Student: What chemical problem does this site pose? The target is an SMI1/KNR4 family protein from an unclassified Pseudoalteromonas, and the binder is an 80-residue minibinder.
Target sequence: MLKKIYENFWYKEEDEKLLGASVQSLQSFEEKTGIKLPVEFKHLYTLSDGGFVNLELNCDSEIAQTSVPAFSALSELNLSHYDSNTGFDYEAAGIPEGLIILGSHGHDFYALDYRGGKSDPKVVYGDGEDRVDVIANSFLEFILCLEQE
Starting binder: LSHEEELELLKQRILKDLDDYRYDLQRMSNERAAKYKRHMIHMIDRKIDAVKDPDKKALYQWMKNEVIRIYEEVMAEKAQ

Computed backbone of the complex, before any changes:
């Protein structure tokens, strides 16, 4: 079951070769941010460094109002910050501090939620306004709710 | 839910996805936009093949036509 998810997670065109992130780059990300990425997330990123997701969320939920977006490349992922010096207002964008935004559609986003600690993040959905809601209690639970057809 | 209510909810979800798709296409490279279109069509074709309800098939076929139309519209706008 999990191996089938890994085999089908990333959208791959017929002649495309997916390029994964190195184990060292994943370790460097964890060192830089001070968080621990889920094992399953790291495995997926060794298969492809972000990309379009070939699976759909199976679990019925009023919370997730858009399909699973393309996931950003590792180099584009950041732990969200509130930074008054730049004038950027993450709160106005609906992005609280302590999230890693996996990807977005329009103003809606899916994220790993590290507000509760530095490991074992929940997966959350935000609508780009004032709500950020839990859609899965772990990344493993999140990907187990995905299905192909 | 009634059949009509299910179809209306599906249509509203499709409209949201199409709005998000248009927004995203305007903000990405042309190469990535083309891949996004192909990905959307791939996912829609799987839904058309999987669903048995002819009304839902028709909505997904309409969505597919909209994905193509929106792509061409946005690409033409970006070329100006």

Tutor: It mixes demands. The target shows acidic side chains (Glu13, Glu16, Glu56, Asp108, Glu147) beside aromatic ones (Tyr11, Phe52), with polar loops around Thr66 and His105. A binder has to answer charge, greasy surface and hydrogen-bonding groups together, here with two helices. Keep in mind that the structures and the binding outcomes we discuss all come from a predictive model; none is a laboratory measurement.

Student: Take the starting design as the baseline. How would Tyr36→Met/Ala50→Arg change the interaction with the target?

Tutor: It is predicted to strengthen it, so this mutant becomes the baseline. Both positions are on the binder's second helix. Tyr36 packs on target Phe52 and His105 and hydrogen-bonds to His105; Met36 keeps only the Phe52 contact. Ala50 packs on Glu149, whereas Arg50 forms a salt bridge with Glu56. The new charge pairing may outweigh what position 36 loses, but the edits aren't separated.

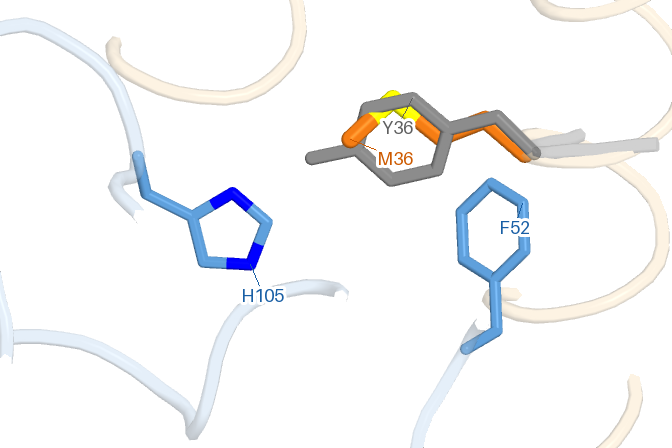
Tyr36→Met with target Phe52 and His105; the old side chain is gray, the new one orange and the target's residues blue. These views use one predicted model apiece and draw its polar contacts as dashes; only those that persist from model to model count as bonds in the text.

Student: Might the His39→Ile mutant be expected to bind the target more poorly?

Tutor: Yes, much poorer binding is predicted, and the baseline stays. In the middle of the second helix, His39 packs on target Tyr11 and Phe52, and its side chain hydrogen-bonds to the backbone of Val53. With Ile39 the model finds no placement it trusts, so there are no new contacts to read. Isoleucine is greasy but cannot hydrogen-bond, which probably matters here.

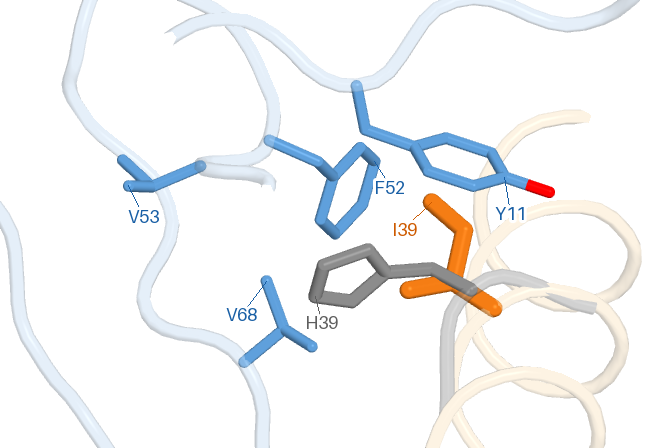
His39→Ile with target Tyr11, Phe52, Val53 and Val68.

Student: Does Arg13→Lys/Lys47→Ser favour binding or disfavour it?

Tutor: Neither, according to the prediction, so the baseline stays. On the first helix, Arg13 hydrogen-bonds to the backbone of target Cys59, Ser61 and Ala64; Lys13 packs on Gln65 instead. Lys47, on the second helix, packs on Glu56, while Ser47 makes no lasting contact. Some contacts from binder Lys16 and Asp17 go too. The contacts alone would suggest a loss, so they don't explain the even result.

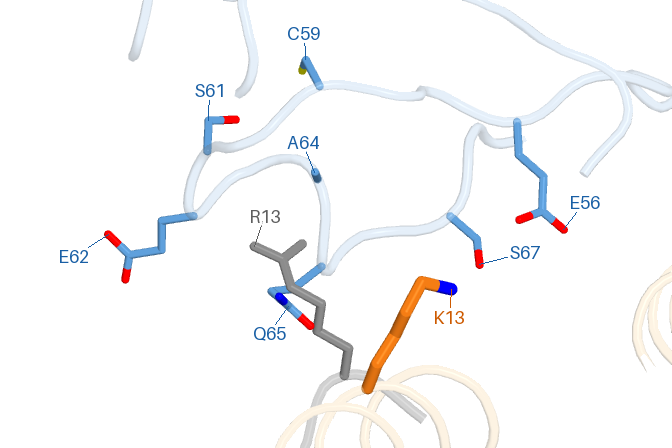
Arg13→Lys with target Glu56, Cys59, Ser61, Glu62, Ala64, Gln65 and Ser67.

Student: Consider Arg32→His/Arg50→Glu. Does it raise, lower or preserve binding to the target?

Tutor: It is predicted to lower it, so the baseline stays. His32 still packs on target Phe52, as Arg32 does. At position 50 the salt bridge with Glu56 disappears, and Glu50 sits near Glu147, another negative charge. Binder Asp17 and Asp20 also lose hydrogen bonds to the Thr66 loop. Charge repulsion at position 50 is a plausible reason, though the pair was tried only together.

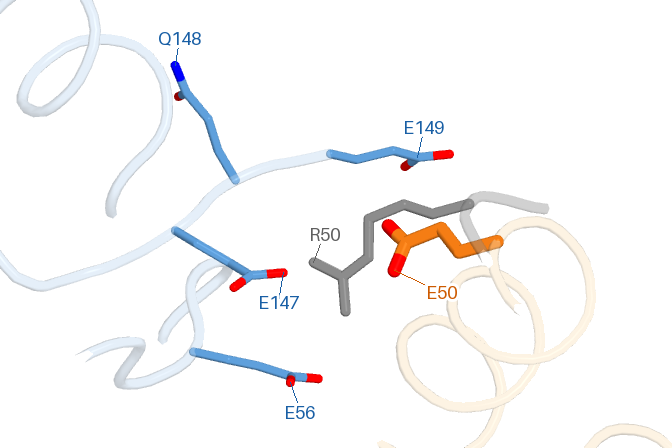
Arg50→Glu with target Glu56, Glu147, Gln148 and Glu149.

Student: What happens to binding in the Arg13→Leu/Arg32→Val mutant?

Tutor: It is expected to go down, by a large margin, and the baseline stays. The baseline's Arg13 reaches the backbone of the target's Cys59–Ala64 stretch, and its Arg32 packs on Phe52. The mutant has no reliable predicted pose, so neither replacement's contacts can be judged. Leucine cannot replace arginine's hydrogen bonds, which may contribute, but the two edits can't be told apart.

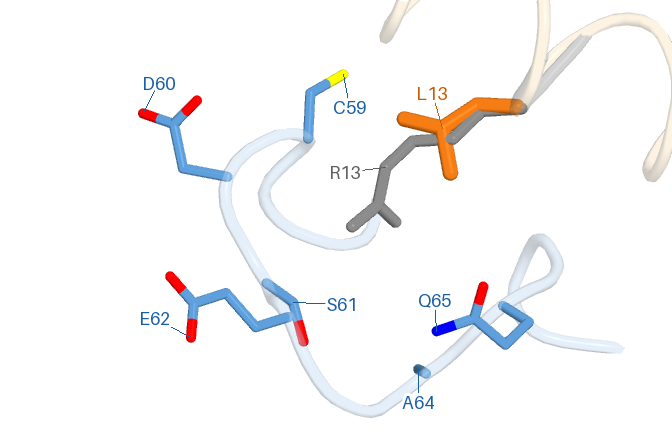
Arg13→Leu, laid onto the earlier design's pose, with target Cys59, Asp60, Ser61, Glu62, Ala64 and Gln65.

Student: What's the likely effect of Arg13→Gln/Asp17→Glu?

Tutor: Likely no real change, by the prediction, and the baseline stays. Gln13 loses Arg13's hydrogen bonds and finds no steady partner. Asp17, one turn further along the first helix, hydrogen-bonds to target Thr66 and Ser67; Glu17 keeps Ser67 only. Again contacts are lost without a visible penalty, and the pair alone cannot say whether one edit offsets the other.

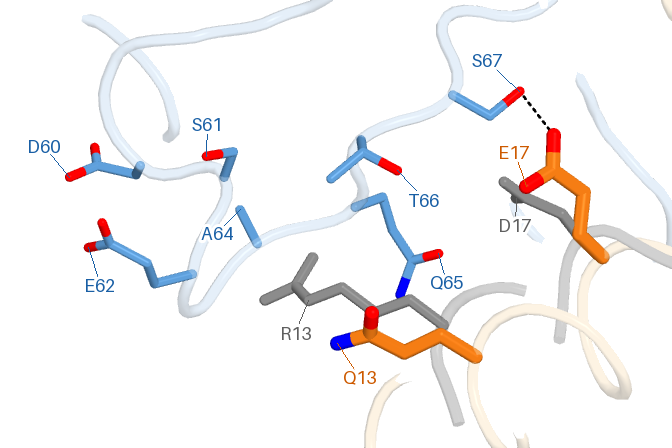
Arg13→Gln and Asp17→Glu with target Asp60, Ser61, Glu62, Ala64, Gln65, Thr66 and Ser67.

Student: How would His39→Ser/Lys47→His change the interaction?

Tutor: It is predicted to weaken it severely, so the baseline stays. The binder settles in a different pose. Ser39 only grazes target Gln65, Ser67 and His105, far less than His39's grip on Tyr11, Phe52 and the Val53 backbone. His47 leaves Glu56 and instead packs on Asp108 and Asp127, with a hydrogen bond to Asp108. Serine is probably too small to replace the histidine ring, though the edits came as a pair.

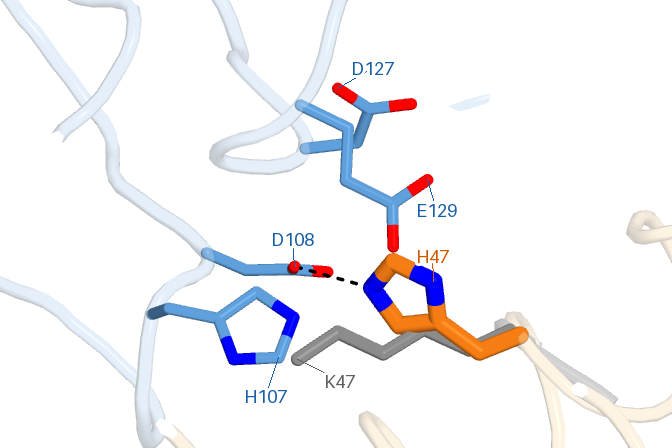
Lys47→His, with the old binder laid onto the new pose, and target His107, Asp108, Asp127 and Glu129.

Student: Might the Asp49→Glu mutant be expected to bind more poorly?

Tutor: No; predicted binding is similar, and the baseline stays. Position 49 is on the second helix but has no steady contact with the target, before or after. The edit also keeps the negative charge, so there is little reason for the interface to notice.

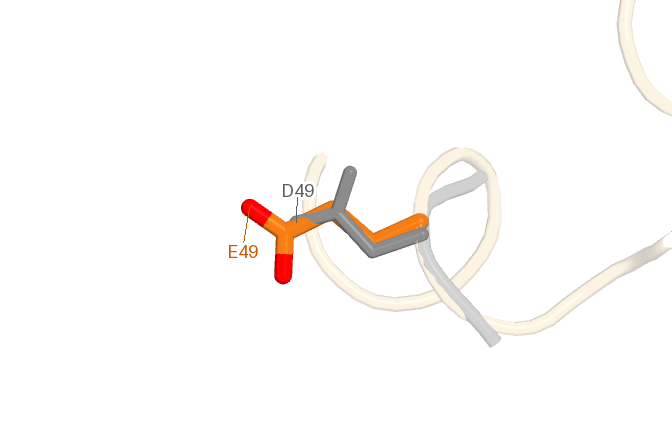
Asp49→Glu, with no target residue close enough to be drawn.

Student: Does Arg38→Met favour binding or disfavour it?

Tutor: It disfavours it, the model predicts, and the baseline stays. Arg38, on the second helix, forms a salt bridge with target Glu13. Met38 finds no steady contact, and the whole pose shifts. Methionine has no charge to offer an acidic partner, and since this edit stands alone, the loss can be assigned to it.

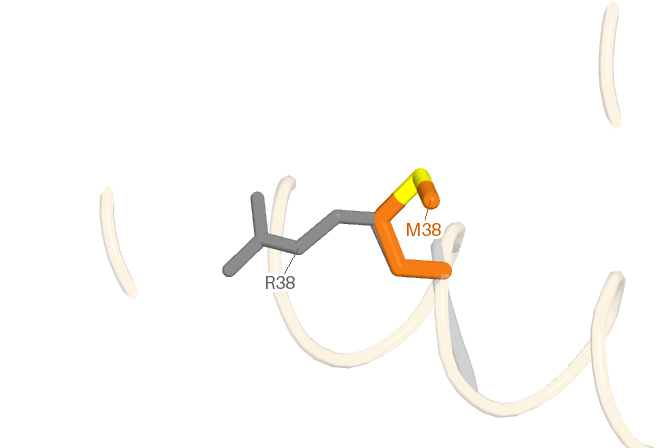
Arg38→Met, with the old binder laid onto the new pose and no target residue close enough to be drawn.

Student: Consider Met36→Gln/Met43→Leu. Does it raise, lower or preserve binding?

Tutor: It is predicted to lower it, and the baseline stays. Gln36 still packs on target Phe52, as Met36 does. Met43, further along the same helix, packs on Asn54, Leu55 and Glu56, but Leu43 keeps only Glu56. Binder Arg50 gains a salt bridge with Glu147, yet that doesn't rescue the mutant. Leucine's shorter reach may be part of the problem; so may polar glutamine against Phe52.

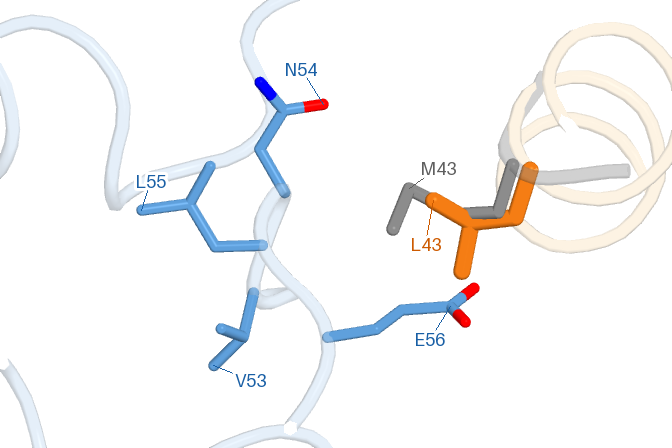
Met43→Leu with target Val53, Asn54, Leu55 and Glu56.

Student: What happens to binding in the Met43→Val mutant?

Tutor: It is expected to drop a long way, and the baseline stays. Val43 touches only target Glu56, losing Asn54 and Leu55. On the first helix, Arg13, Asp17 and Asp20 each lose a hydrogen bond as well. Here the edit is alone, so position 43 itself is sensitive, probably because valine is too short to fill methionine's place.

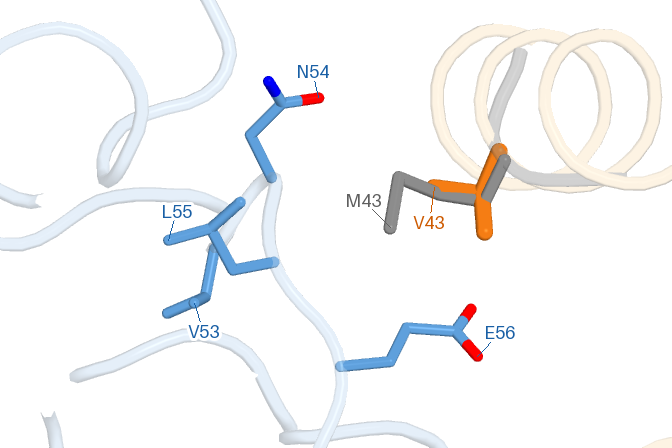
Met43→Val with target Val53, Asn54, Leu55 and Glu56.

Student: What's the likely effect of His39→Leu/Met43→Tyr?

Tutor: Likely a large loss in binding, by the prediction, so the baseline stays. The edits replace His39, which holds Tyr11, Phe52 and the Val53 backbone, and Met43, which packs around Leu55. No trustworthy pose emerges, so the new contacts are unknown. Leucine, like isoleucine, cannot supply histidine's hydrogen bond; tyrosine's own share of the loss is unclear.

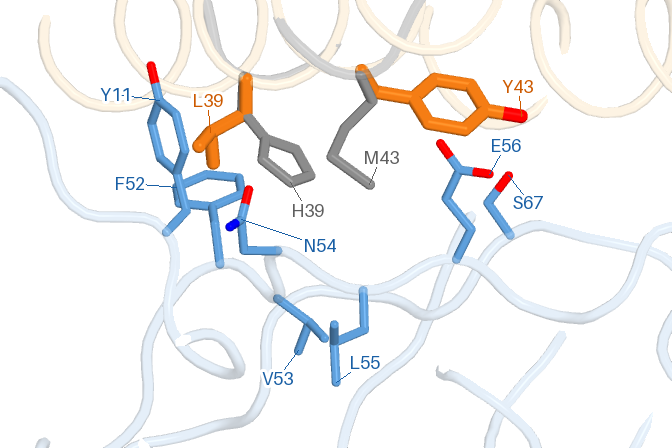
His39→Leu and Met43→Tyr, laid onto the earlier design's pose, with target Tyr11, Phe52, Val53, Asn54, Leu55, Glu56 and Ser67.

Student: How would Asp24→Tyr/His39→Gln change the interaction?

Tutor: It is predicted to weaken it greatly, and the baseline stays. Asp24, on the first helix, packs on and hydrogen-bonds to target His105, and also hydrogen-bonds to the backbone of Gly106. Tyr24 makes no steady contact. In a changed pose, Gln39 hydrogen-bonds to the Val68 backbone and packs on His105. Glutamine can hydrogen-bond but lacks an aromatic ring, a possible reason it doesn't stand in for histidine.

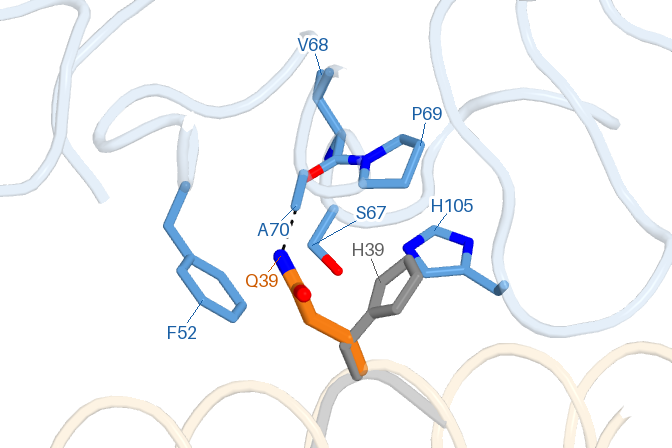
His39→Gln, with the old binder laid onto the new pose, and target Phe52, Ser67, Val68, Pro69, Ala70 and His105.

Student: Might the Arg13→Asn/Asp24→Tyr mutant be expected to bind more poorly?

Tutor: Yes, far poorer binding is predicted, and the baseline stays. Arg13's hydrogen bonds to the 59–64 loop and Asp24's to His105 and Gly106 are both at stake, and the model offers no dependable pose to show what replaces them. Tyrosine lacks aspartate's negative charge, which may hurt beside His105, but the shares of the two edits remain unknown.

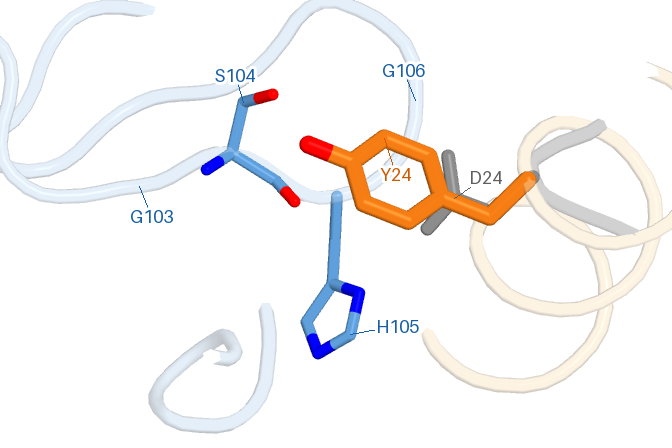
Asp24→Tyr, laid onto the earlier design's pose, with target Gly103, Ser104, His105 and Gly106.

Student: Does Asp17→Glu, on its own this time, favour binding or disfavour it?

Tutor: It favours it, by prediction, and this mutant becomes the baseline. Glu17 keeps its hydrogen bonds to target Ser67, side chain and backbone, but gives up Thr66. Arg13 and Asp20 each lose a hydrogen bond too, so the contacts don't explain the gain. Since the same edit with Arg13→Gln came out even, glutamine at 13 probably carries a cost.

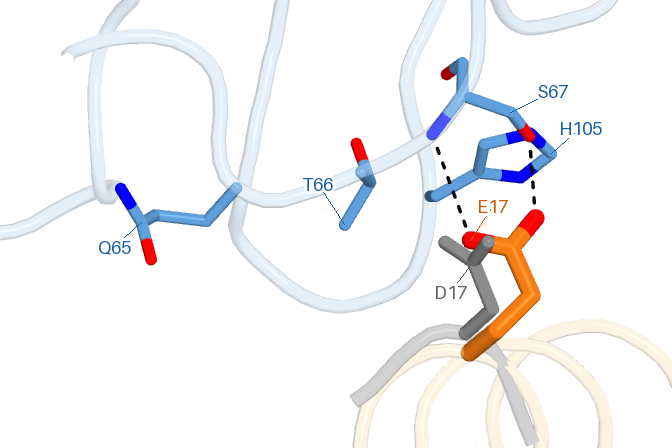
Asp17→Glu with target Gln65, Thr66, Ser67 and His105.

Student: Consider Asp20→Ala/Met40→Lys. Does it raise, lower or preserve binding?

Tutor: It is predicted to raise it, so this mutant becomes the baseline. Asp20, on the first helix, packs on target His105 and Gly106 but lies close to Asp108, a like charge. Ala20 keeps the His105 contact. Met40, on the second helix, has no steady contact, and Lys40 only brushes Ser67 and His105. Relief of repulsion at position 20 is a likely reason, though the edits aren't separated.

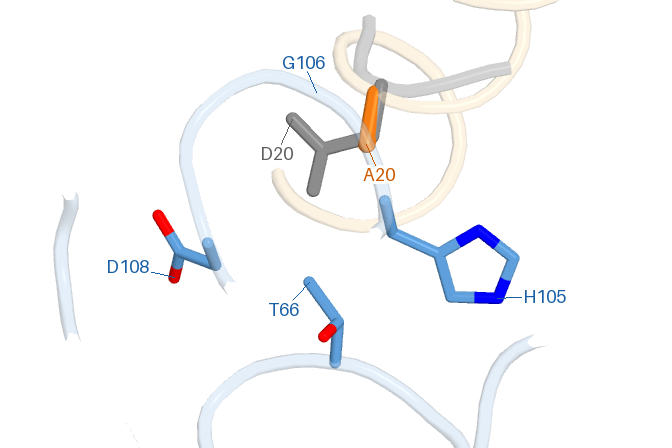
Asp20→Ala with target Thr66, His105, Gly106 and Asp108.

Student: What happens to binding in the Tyr23→His mutant?

Tutor: It is expected to stay put, and so does the baseline. Tyr23, on the first helix, packs on target Gly106 and His107; His23 keeps Gly106 only. Both side chains are aromatic, which may be why the swap is tolerated.

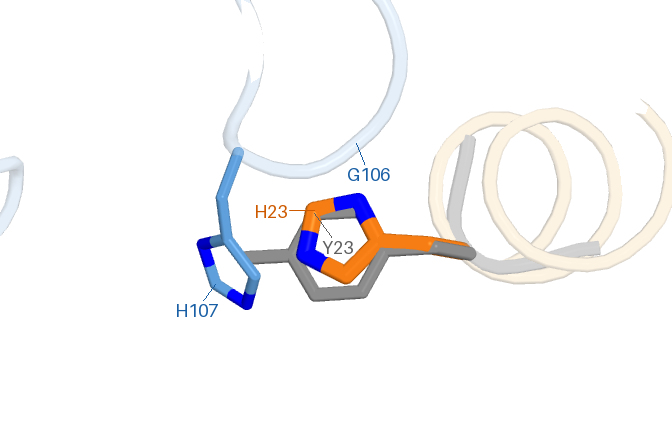
Tyr23→His with target Gly106 and His107.

Student: Which design is best overall, then?

Tutor: The Asp20→Ala/Met40→Lys mutant, which also carries Tyr36→Met, Ala50→Arg and Asp17→Glu. Its predicted improvement over the starting design is large, and its modelled interface is confident.
Final binder: LSHEEELELLKQRILKELDAYRYDLQRMSNERAAKMKRHKIHMIDRKIDRVKDPDKKALYQWMKNEVIRIYEEVMAEKAQ

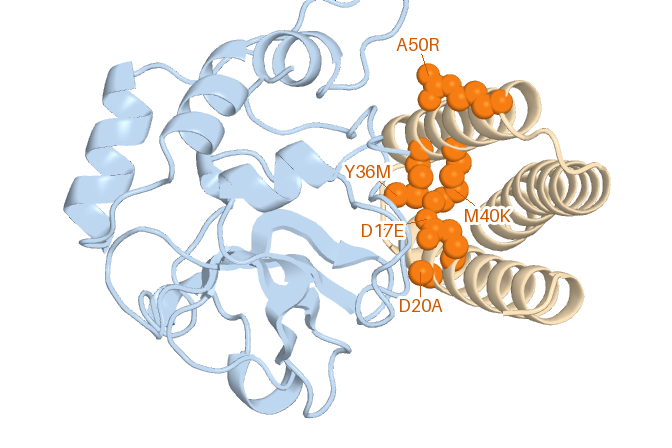
The whole final complex, target pale blue and binder pale orange, with the side chains that differ from the start as orange spheres.

Student: So what does this target want from a binder?

Tutor: The predictions favor a second helix with histidine at 39, against Tyr11, Phe52 and the Val53 backbone. Isoleucine alone fails badly there, and serine, leucine and glutamine fail in pairs. They favor methionine at 43: valine alone is much worse, and leucine and tyrosine appear only in losing pairs. Arginine at 38 should stay to meet Glu13. A basic residue at 50 suits the acidic Glu56 and Glu147, while glutamate there came with a loss.

On the first helix, they favor glutamate at 17, facing Ser67, and aspartate at 24, facing His105 and Gly106; tyrosine at 24 fared badly, though never alone. Position 13 seems best kept basic, since lysine was tolerated in a pair. An aromatic residue suits 23. Near Asp108, avoiding another acid at 20 looks sensible, but that lesson is tied to Met40→Lys. Position 49 can be either acid, as it sits away from the contacts.